# Reviewing a minibinder for a Salinibacter ruber chromosome partitioning protein

Target, chromosome partitioning protein from Salinibacter ruber: MPTVVSVLNQKGGSGKSTLTTNLAHAFEMEGHSAEILDGDSQRTVTEWGKLASKAMPTVTPTTAPTVEEDAEAAPSSVVFIDGAPAHDTLNVRAMKLSDLVLIPVRASGPDVWSSEDLLGSIQTRRDQTGEPRAAFVVSQQIARTNLASEIGDVLDTYSLPTLEERTNHRVAYAEALSSGTTVLDMPGAKKAEDEIRRIAQQSLQLLRRTDE

Starting minibinder: NLNRMLNEEEREIVDAILVDIFKLARVLHEKYGKKHKKKFDQVFEAIDDAHEDPTVGNFLRVLKLLAELLKAIAQ

Folding the sequences together gives this model.
Amino acid sequence: MPTVVSVLNQKGGSGKSTLTTNLAHAFEMEGHSAEILDGDSQRTVTEWGKLASKAMPTVTPTTAPTVEEDAEAAPSSVVFIDGAPAHDTLNVRAMKLSDLVLIPVRASGPDVWSSEDLLGSIQTRRDQTGEPRAAFVVSQQIARTNLASEIGDVLDTYSLPTLEERTNHRVAYAEALSSGTTVLDMPGAKKAEDEIRRIAQQSLQLLRRTDE
Amino acid sequence: NLNRMLNEEEREIVDAILVDIFKLARVLHEKYGKKHKKKFDQVFEAIDDAHEDPTVGNFLRVLKLLAELLKAIAQ
């Protein structure tokens, strides 16, 4: 059974696909084989994969009925699941499979409200089983605004941690997604690459933190 | 005032322009990147700065550095 990392938010435009593609590649650069199951019906990550070179993580579309089987059959040591951007049983099924759930939220808006049902399901499962691990990732931050501190105050009202590293609003992320690459393999993307590498390190630390 | 923050409508338009400038710089970098490494680095860094801190001055700096890069390539 591979390690499963799901990227879930029930609001579109939260940076889900960007985070998924870049983190999967970052995990590979840390020495973990990785692949992506695309659970989004818009198939953004699937289209990214069609453009991608062989050096990029493999992408396979998945569905709510098949996601458990698709994850179990994956040959990689780590499977990323890019969740649906709306209320969808895929997201709950993916959460139940996951060792880690990452919840991207935009600094510029209270995206977390759209995911409150999912957050409640995560908390209920954690209360019952101790799994999955889960964390917020703040995305699309813009400097010289109070939005970053305001979103931090809102997220502090939930029982889940927020990763220290955030993604900023950067052209490199959009260009990487549209070009079938990642900020890790792209000239001019140094600041974005540094952000993604730190988020990957924090994600790996969360995956390793067991008292078992 | 070069320190003026772009408003929401201006940011949307400028973001689109910055995407196209980034694409152009990437295409040119494939052929001229080794010869003009510093100038490419400056353009890419200026684009990031304008996204992180969307002031009139930061956008102007992107345009200035792009023009300098294009002049260097044309020589």
């Amino acid at each position: 059974m591979p390690t499963v990392v799901s990227v879930l938010n029930q609001k579109g435009g939260s940076g889900k696909s960007t985070l998924t593609t870049n983190l999967a590649h970052a995990f590979e650069m840390e020495g973990h084989s990785a692949e992506i199951l695309d659970g989004d019906s818009q198939r953004t990550v699937t289209e990214w994969g069609k453009l991608a070179s062989k050096a990029m993580p493999t992408v396979t579309p998945t569905t709510a009925p098949t996601v458990e089987e698709d994850a179990e059959a994956a040959p990689s040591s780590v499977v990323f699941i890019d969740g649906a951007p709306a209320h969808d049983t895929l997201n709950v099924r993916a959460m139940k499979l996951s060792d880690l759930v990452l919840i991207p939220v935009r600094a510029s808006g209270p995206d977390v409200w759209s995911s409150e049902d999912l957050l409640g399901s995560i908390q209920t499962r954690r209360d019952q089983t101790g799994e999955p691990r889960a964390a917020f990732v703040v995305s699309q931050q813009i400097a010289r605004t109070n939005l970053a501190s305001e979103i931090g105050d809102v997220l502090d009202t939930y029982s889940l941690p927020t990763l220290e590293e955030r993604t900023n609003h950067r052209v490199a992320y959009a260009e990487a997604l549209s070009s079938g690459t990642t900020v890790l393999d792209m000239p001019g993307a140094k600041k974005a690459e540094d952000e993604i590498r730190r988020i990957a390190q924090q994600s790996l630390q969360l995956l390793r933190r067991t008292d078992e | 005032n070069l320190n003026r923050m772009l408003n929401e409508e201006e940011r949307e338009i400028v973001d689109a322009i910055l995407v196209d400038i980034f694409k152009l710089a990437r295409v040119l970098h494939e052929k001229y990147g080794k010869k003009h490494k510093k100038k490419f680095d400056q353009v890419f860094e200026a684009i990031d700065d304008a996204h992180e801190d969307p002031t009139v001055g930061n956008f102007l700096r992107v345009l200035k550095l792009l023009a300098e890069l294009l002049k260097a390539i044309a020589q």

All structures here were computed, and every statement about binding is a prediction drawn from a modeled interface, not a measurement.

## Helix 1 beside the target's Val171

The first candidate made two edits in the binder's first helix, L18M and V19L. Leu18 had only grazed the target's Val171, while Val19 packed against it. The result was a predicted gain. Met18 still only brushed Val171, but Leu19 kept that packing and also reached the target's Glu175. Leucine extends one carbon further than valine and suits a helix better, so it plausibly filled this space more fully, although the two edits were not separated. Both were carried forward in the new parent, the design against which further candidates were compared.

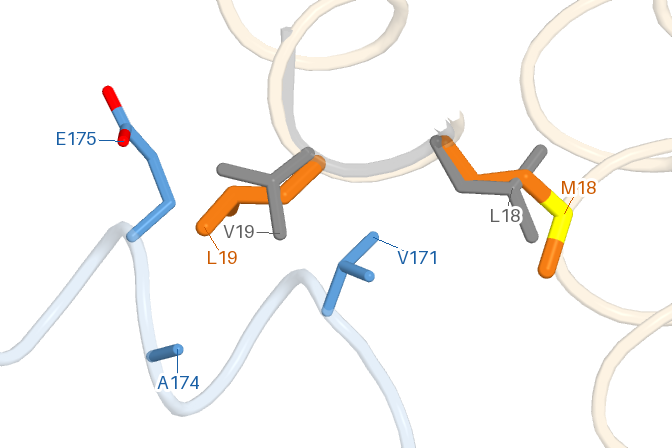
V19L and L18M near the target's Val171, Ala174 and Glu175, with old side chains in gray, new ones in orange and target residues in blue. Each close-up shows one of several predicted models, with close polar atoms joined by dashes; a bond that most other predictions lack is treated as absent in the text.

## The two helices across the target's Arg170 to Lys191

F44Y and E52A came next, both in the binder's second helix. Phe44 had rested on the target's Pro187 and Gly188, and Glu52 had formed salt bridges with its Arg170 and Lys191. Together the edits were predicted to diminish binding. Tyr44 touched only Gly188, and Ala52 was left with a backbone hydrogen bond to the target's Arg144. Removing a negative charge beside two basic residues was a likely cost, though the tyrosine's lost contact may also have mattered. The parent was unchanged.

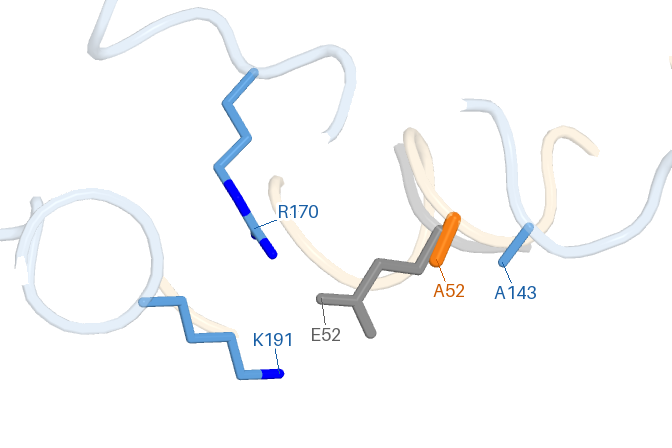
E52A with the target's Ala143, Arg170 and Lys191.

Another candidate paired F22H with F44W. The binder's Phe22 had spanned the target's Val171, Ala172, Glu175, Met186 and Gly188, while Phe44 covered Pro187 and Gly188. A large predicted loss followed, and the pair was dropped. Trp44 retained the old contacts, but His22 reached only Val171 and Glu175, and the binder's Arg26 came away from Met186. That pattern pointed toward position 22, where a smaller, polar ring probably made a poor cover for a mostly nonpolar patch.

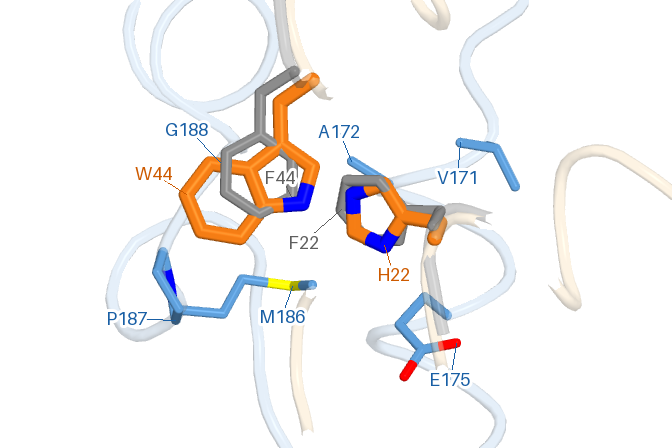
F22H and F44W among the target's Val171, Ala172, Glu175, Met186, Pro187 and Gly188.

R26H and D53F replaced two charged binder residues. Arg26 had packed against the target's Glu175 and Met186 and formed a salt bridge with the glutamate. Asp53, in the loop after helix 2, had lain against the target's Arg144 and paired with its charge. This candidate was predicted to diminish binding sharply. His26 shifted to the target's Pro187, packing there and hydrogen bonding to its backbone, while Phe53 merely lay against Arg144. The binder's Phe22 also lost Gly188. The new hydrogen bond apparently could not repay the missing salt bridges, but the cost could not be divided between the edits.

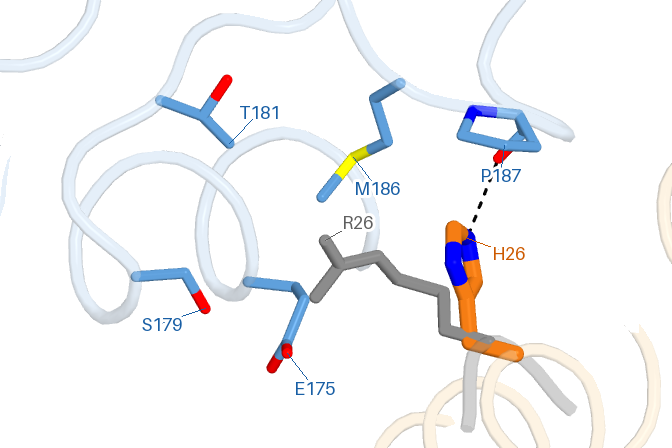
R26H near the target's Glu175, Ser179, Thr181, Met186 and Pro187.

The following candidate introduced two lysines, L19K and R26K. In the parent, Leu19 had touched the target's Val171 and Glu175, and Arg26 had met Glu175 and Met186. The outcome was a predicted loss. Lys19 contacted only Val171. Lys26 preserved the salt bridge to Glu175, traded Met186 for Pro187 and hydrogen bonded to the target's Ser179. Elsewhere, the binder's His51 gained a hydrogen bond to the target's His169, but Asp15 let go of that histidine and the binder's Pro54 left the target's Ile142. Keeping the charge at position 26 was therefore not enough in this pair, perhaps because the lysines packed differently and shifted the binder.

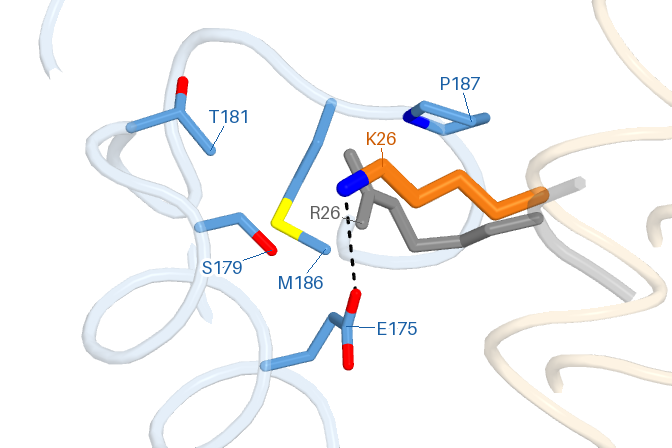
R26K with the target's Glu175, Ser179, Thr181, Met186 and Pro187.

D15N and K23L also fell in helix 1. Asp15 had packed against the target's His169 and hydrogen bonded to it, and Lys23 had lain along the target's Glu175. The predicted loss was large. No reliable binding arrangement emerged, so the new contacts could not be read. Both edits removed a charge: asparagine is generally a weaker hydrogen bond acceptor than aspartate, and leucine offers no attraction to a glutamate's charge. Either could have been responsible.

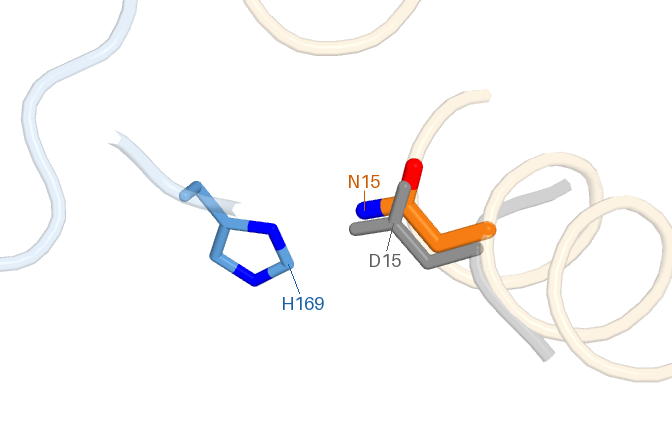
D15N beside the target's His169.

E52S was tested alone, replacing the binder glutamate that had bridged the target's Arg170 and Lys191. It was predicted to diminish binding greatly. Ser52 made backbone hydrogen bonds with the target's Ala143 and His169, but both salt bridges were gone. Since E52A had also removed them, in a candidate with a predicted loss, the position appeared to need an acid able to reach this basic pair. The contacts did not explain why serine fared worse than the alanine-containing candidate.

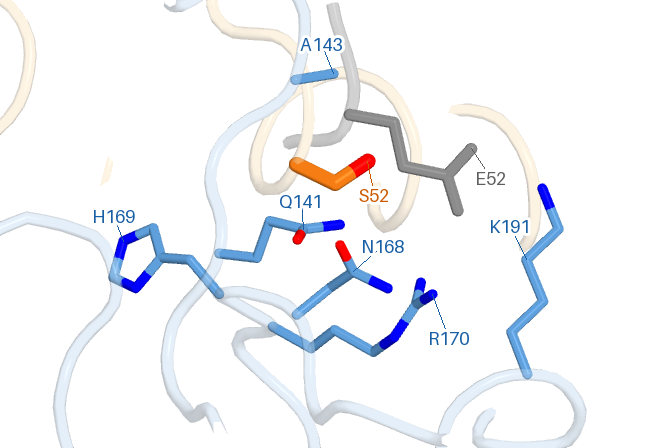
E52S with the target's Ala143, His169, Arg170, Lys191 and nearby residues.

One candidate combined L19I with D48H. Leu19 had packed on the target's Val171 and Glu175, while Asp48 had formed a salt bridge with its Arg170 and leaned against Lys191. The pair brought a steep predicted loss, and the complex could not be modeled with confidence. Histidine would have removed an acid from the basic patch, and isoleucine, which branches close to the backbone as valine does, may have fitted less well than leucine. Neither explanation was tested separately.

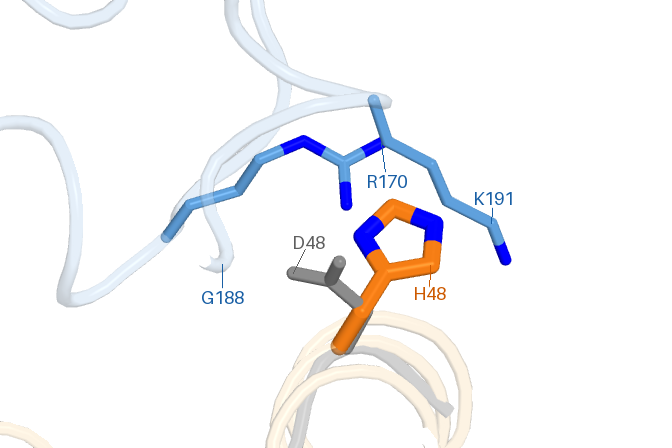
D48H laid onto the parent's pose, with the target's Arg170, Gly188 and Lys191.

F22M, a single edit, exchanged the binder ring that had stretched from the target's Val171 and Ala172 across Glu175 to Met186 and Gly188. Here the outcome was a predicted loss. Met22 held on to Val171 and Ala172 alone. Methionine is hydrophobic but narrow and flexible, which suggested that this site needed the breadth of a phenyl ring as well as its nonpolar character.

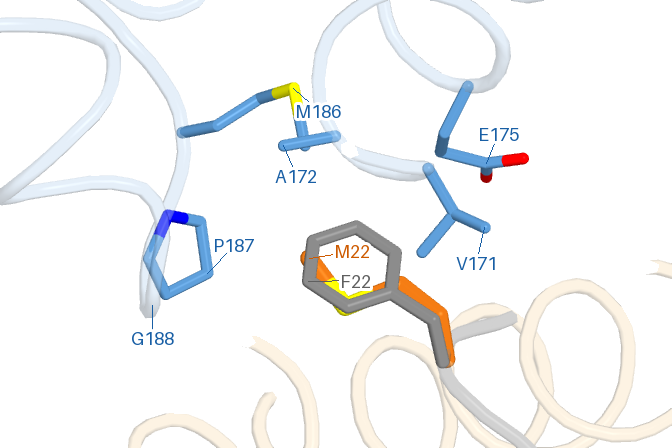
F22M against the target's Val171, Ala172, Glu175, Met186, Pro187 and Gly188.

L19A shortened the binder side chain that had packed against the target's Val171 and Glu175. This edit was predicted to diminish binding. Ala19 scarcely reached Val171 and no longer met Glu175. Because alanine is comfortable in a helix, the cost probably came from lost packing, which supported the idea that leucine's reach had helped in the first candidate.

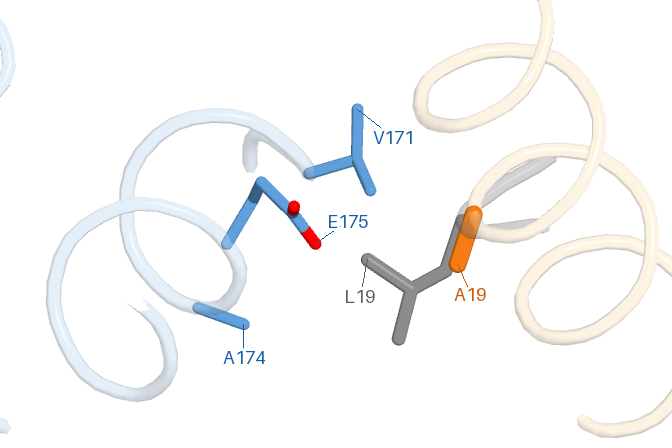
L19A near the target's Val171, Ala174 and Glu175.

M18F and D48T were then applied to the same parent. Met18 had sat at the fringe of the target's Val171, and Asp48 had engaged its Arg170 and Lys191. A large predicted loss resulted, with no dependable placement of the binder. As with D48H, the acid facing Arg170 had been removed, making that a reasonable suspect. A rigid ring at position 18 might also have crowded the interface, so the case against changing Asp48 remained indirect.

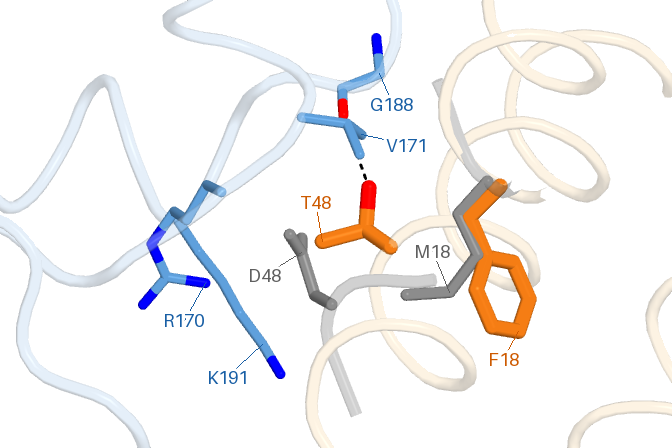
D48T and M18F with the target's Arg170, Val171, Gly188 and Lys191.

The next pair was F22N and D53M. Phe22 had covered the target's surface between Val171 and Met186, and Asp53 had formed a salt bridge with its Arg144. These edits were predicted to diminish binding severely, and the binder's position on the target became too uncertain to interpret. A small polar amide was unlikely to replace a ring that histidine and methionine had both failed to match in coverage, though losing the charge at position 53 may have added to the cost.

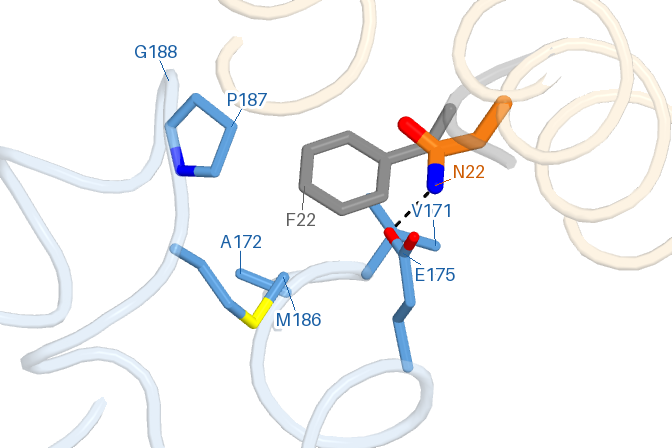
F22N among the target's Val171, Ala172, Glu175, Met186, Pro187 and Gly188.

## Helix 2 along the target's loops

F44W appeared again, this time alone, enlarging the binder ring that had lain on the target's Pro187 and Gly188. It was predicted to boost binding, and this candidate became the parent. Trp44 touched the same residues, so the contacts alone did not account for the gain. Aromatic faces often pack well against proline rings and the exposed backbone at glycine, and the larger indole may have covered this loop more completely. The result also made F22H the likely cause of the earlier predicted loss in which F44W had taken part.

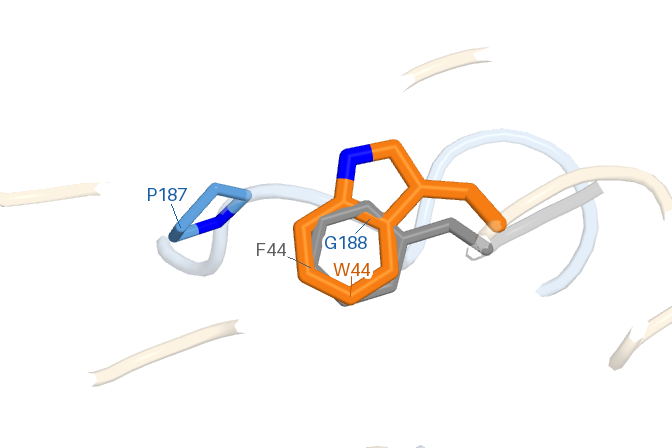
F44W over the target's Pro187 and Gly188.

K37P and H51E were made on this new parent. The binder's Lys37 had no persistent contact with the target, whereas His51 had packed against the target's His169, Arg170 and Val171. The candidate gave a predicted gain, and both edits were carried forward. Pro37 remained clear of the target. Glu51 left His169 but kept Arg170 and Val171, and it added a hydrogen bond to the backbone of Val171. Meanwhile, the binder's Asp49 lost a salt bridge with the target's Lys191. Val171 lies at the start of a target helix, where a free backbone NH can welcome a carboxylate, so Glu51 was the likelier contributor. An effect of proline on the binder's own shape could not be excluded.

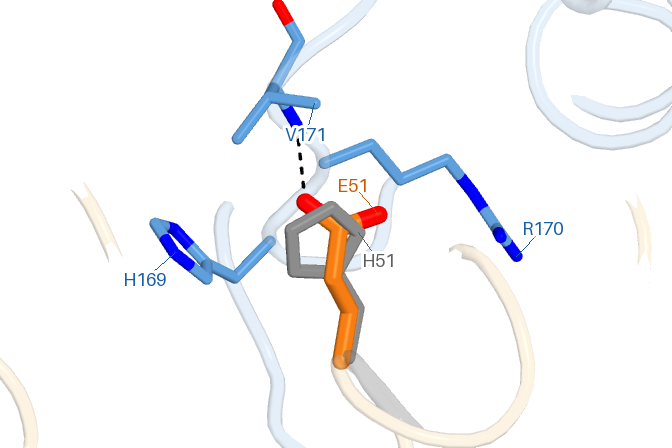
H51E beside the target's His169, Arg170 and Val171.

## The binder's N-terminal loop and helices 1 and 3

M5P and A16G changed the binder's opening loop and first helix. Met5 had touched the target's Arg144 in the starting design, but in this parent neither it nor Ala16 held a lasting contact. Predicted binding stayed about the same, and the edits were not kept. Neither Pro5 nor Gly16 engaged the target, which probably explained the indifference, even though glycine tends to destabilize a helix.

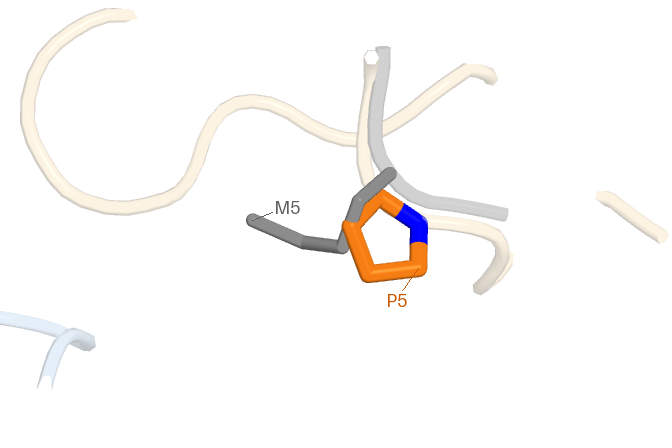
M5P, with no target residue close enough to be drawn.

K71E reversed a charge in the binder's third helix, where Lys71 had no regular partner on the target. There was no appreciable predicted change, so the parent stood. Glu71 found no partner either. The charge was presumably too remote from the interface to matter.

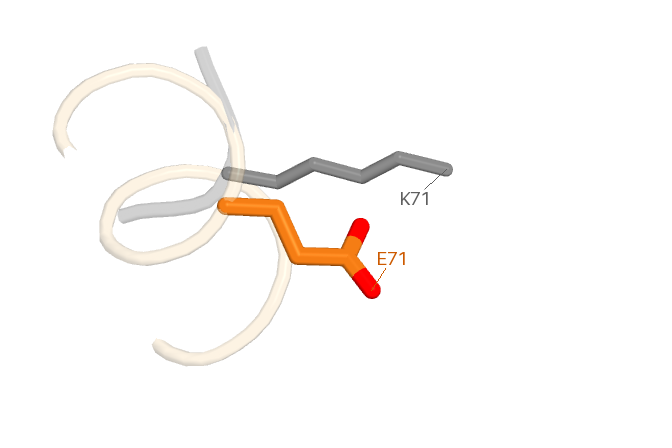
K71E, with no target residue within drawing range.

A further candidate joined N3H to K71E. Neither Asn3, in the binder's opening loop, nor Lys71 had made sustained contact with the target. The prediction was again essentially level, and the pair was set aside. His3 and Glu71 both stayed off the target, consistent with these positions contributing little.

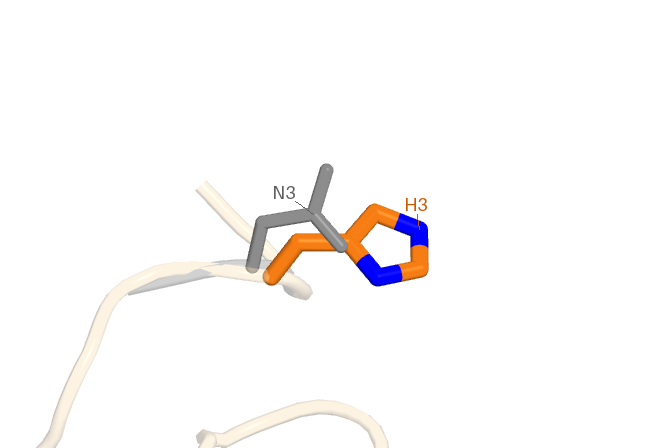
N3H, shown without any nearby target residue.

L24T and K31E altered two helix 1 residues, Leu24 and Lys31, that had no consistent target contacts. The pair proved roughly neutral for predicted binding and was not adopted. Thr24 and Glu31 formed no lasting contacts either, suggesting that residues on an interface helix mattered little when they did not meet the target.

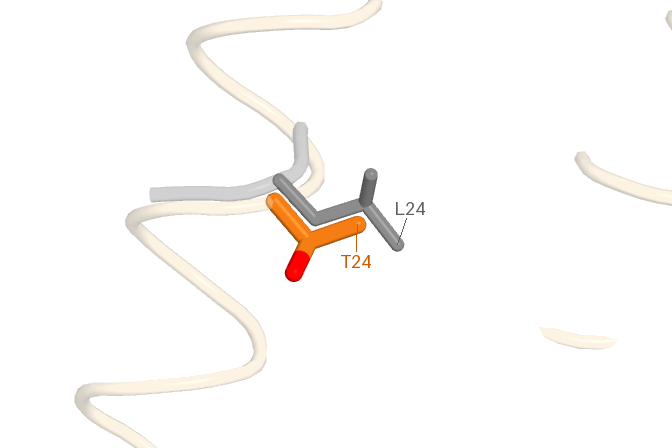
L24T, with no target residue near enough to show.

## The assembled interface

The best design overall was the parent carrying L18M, V19L, K37P, F44W and H51E. It showed a large predicted gain over the starting design, and its interface was modeled with confidence.

Final minibinder: NLNRMLNEEEREIVDAIMLDIFKLARVLHEKYGKKHPKKFDQVWEAIDDAEEDPTVGNFLRVLKLLAELLKAIAQ

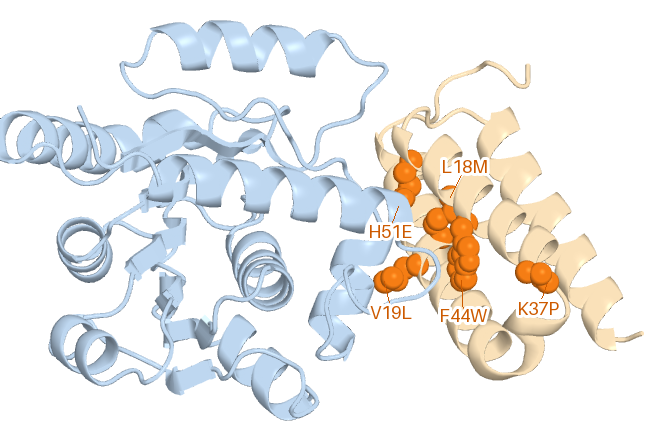
The whole final complex, with the target in pale blue, the binder in pale orange and side chains that differ from the start as orange spheres.

The predictions favored broad nonpolar packing at the center of the interface. Phenylalanine at binder position 22 covered the target's Val171, Ala172 and Met186, leucine at 19 reached from Val171 to Glu175, and tryptophan at 44 lay over Pro187 and Gly188. Met18 packed against Val171 in the final model, though its own contribution was never isolated.

Around that center, the predictions favored complementary charges and hydrogen bonds. The clearest case was the binder's Glu52, facing the target's Arg170 and Lys191. Paired edits also supported Asp48 at that basic patch, Glu51 at the Val171 backbone, Asp15 at His169, and Arg26 and Lys23 beside Glu175. Asp53 was the least certain, since it was never changed alone and only packed against the target's Arg144 in the final model.

The predictions argued against narrower or more polar side chains at binder position 22, trimming position 19, and removing the acids that faced the target's Arg170 and Lys191. New hydrogen bonds did not make up for lost salt bridges there, and candidates that changed only residues away from the target offered no predicted benefit.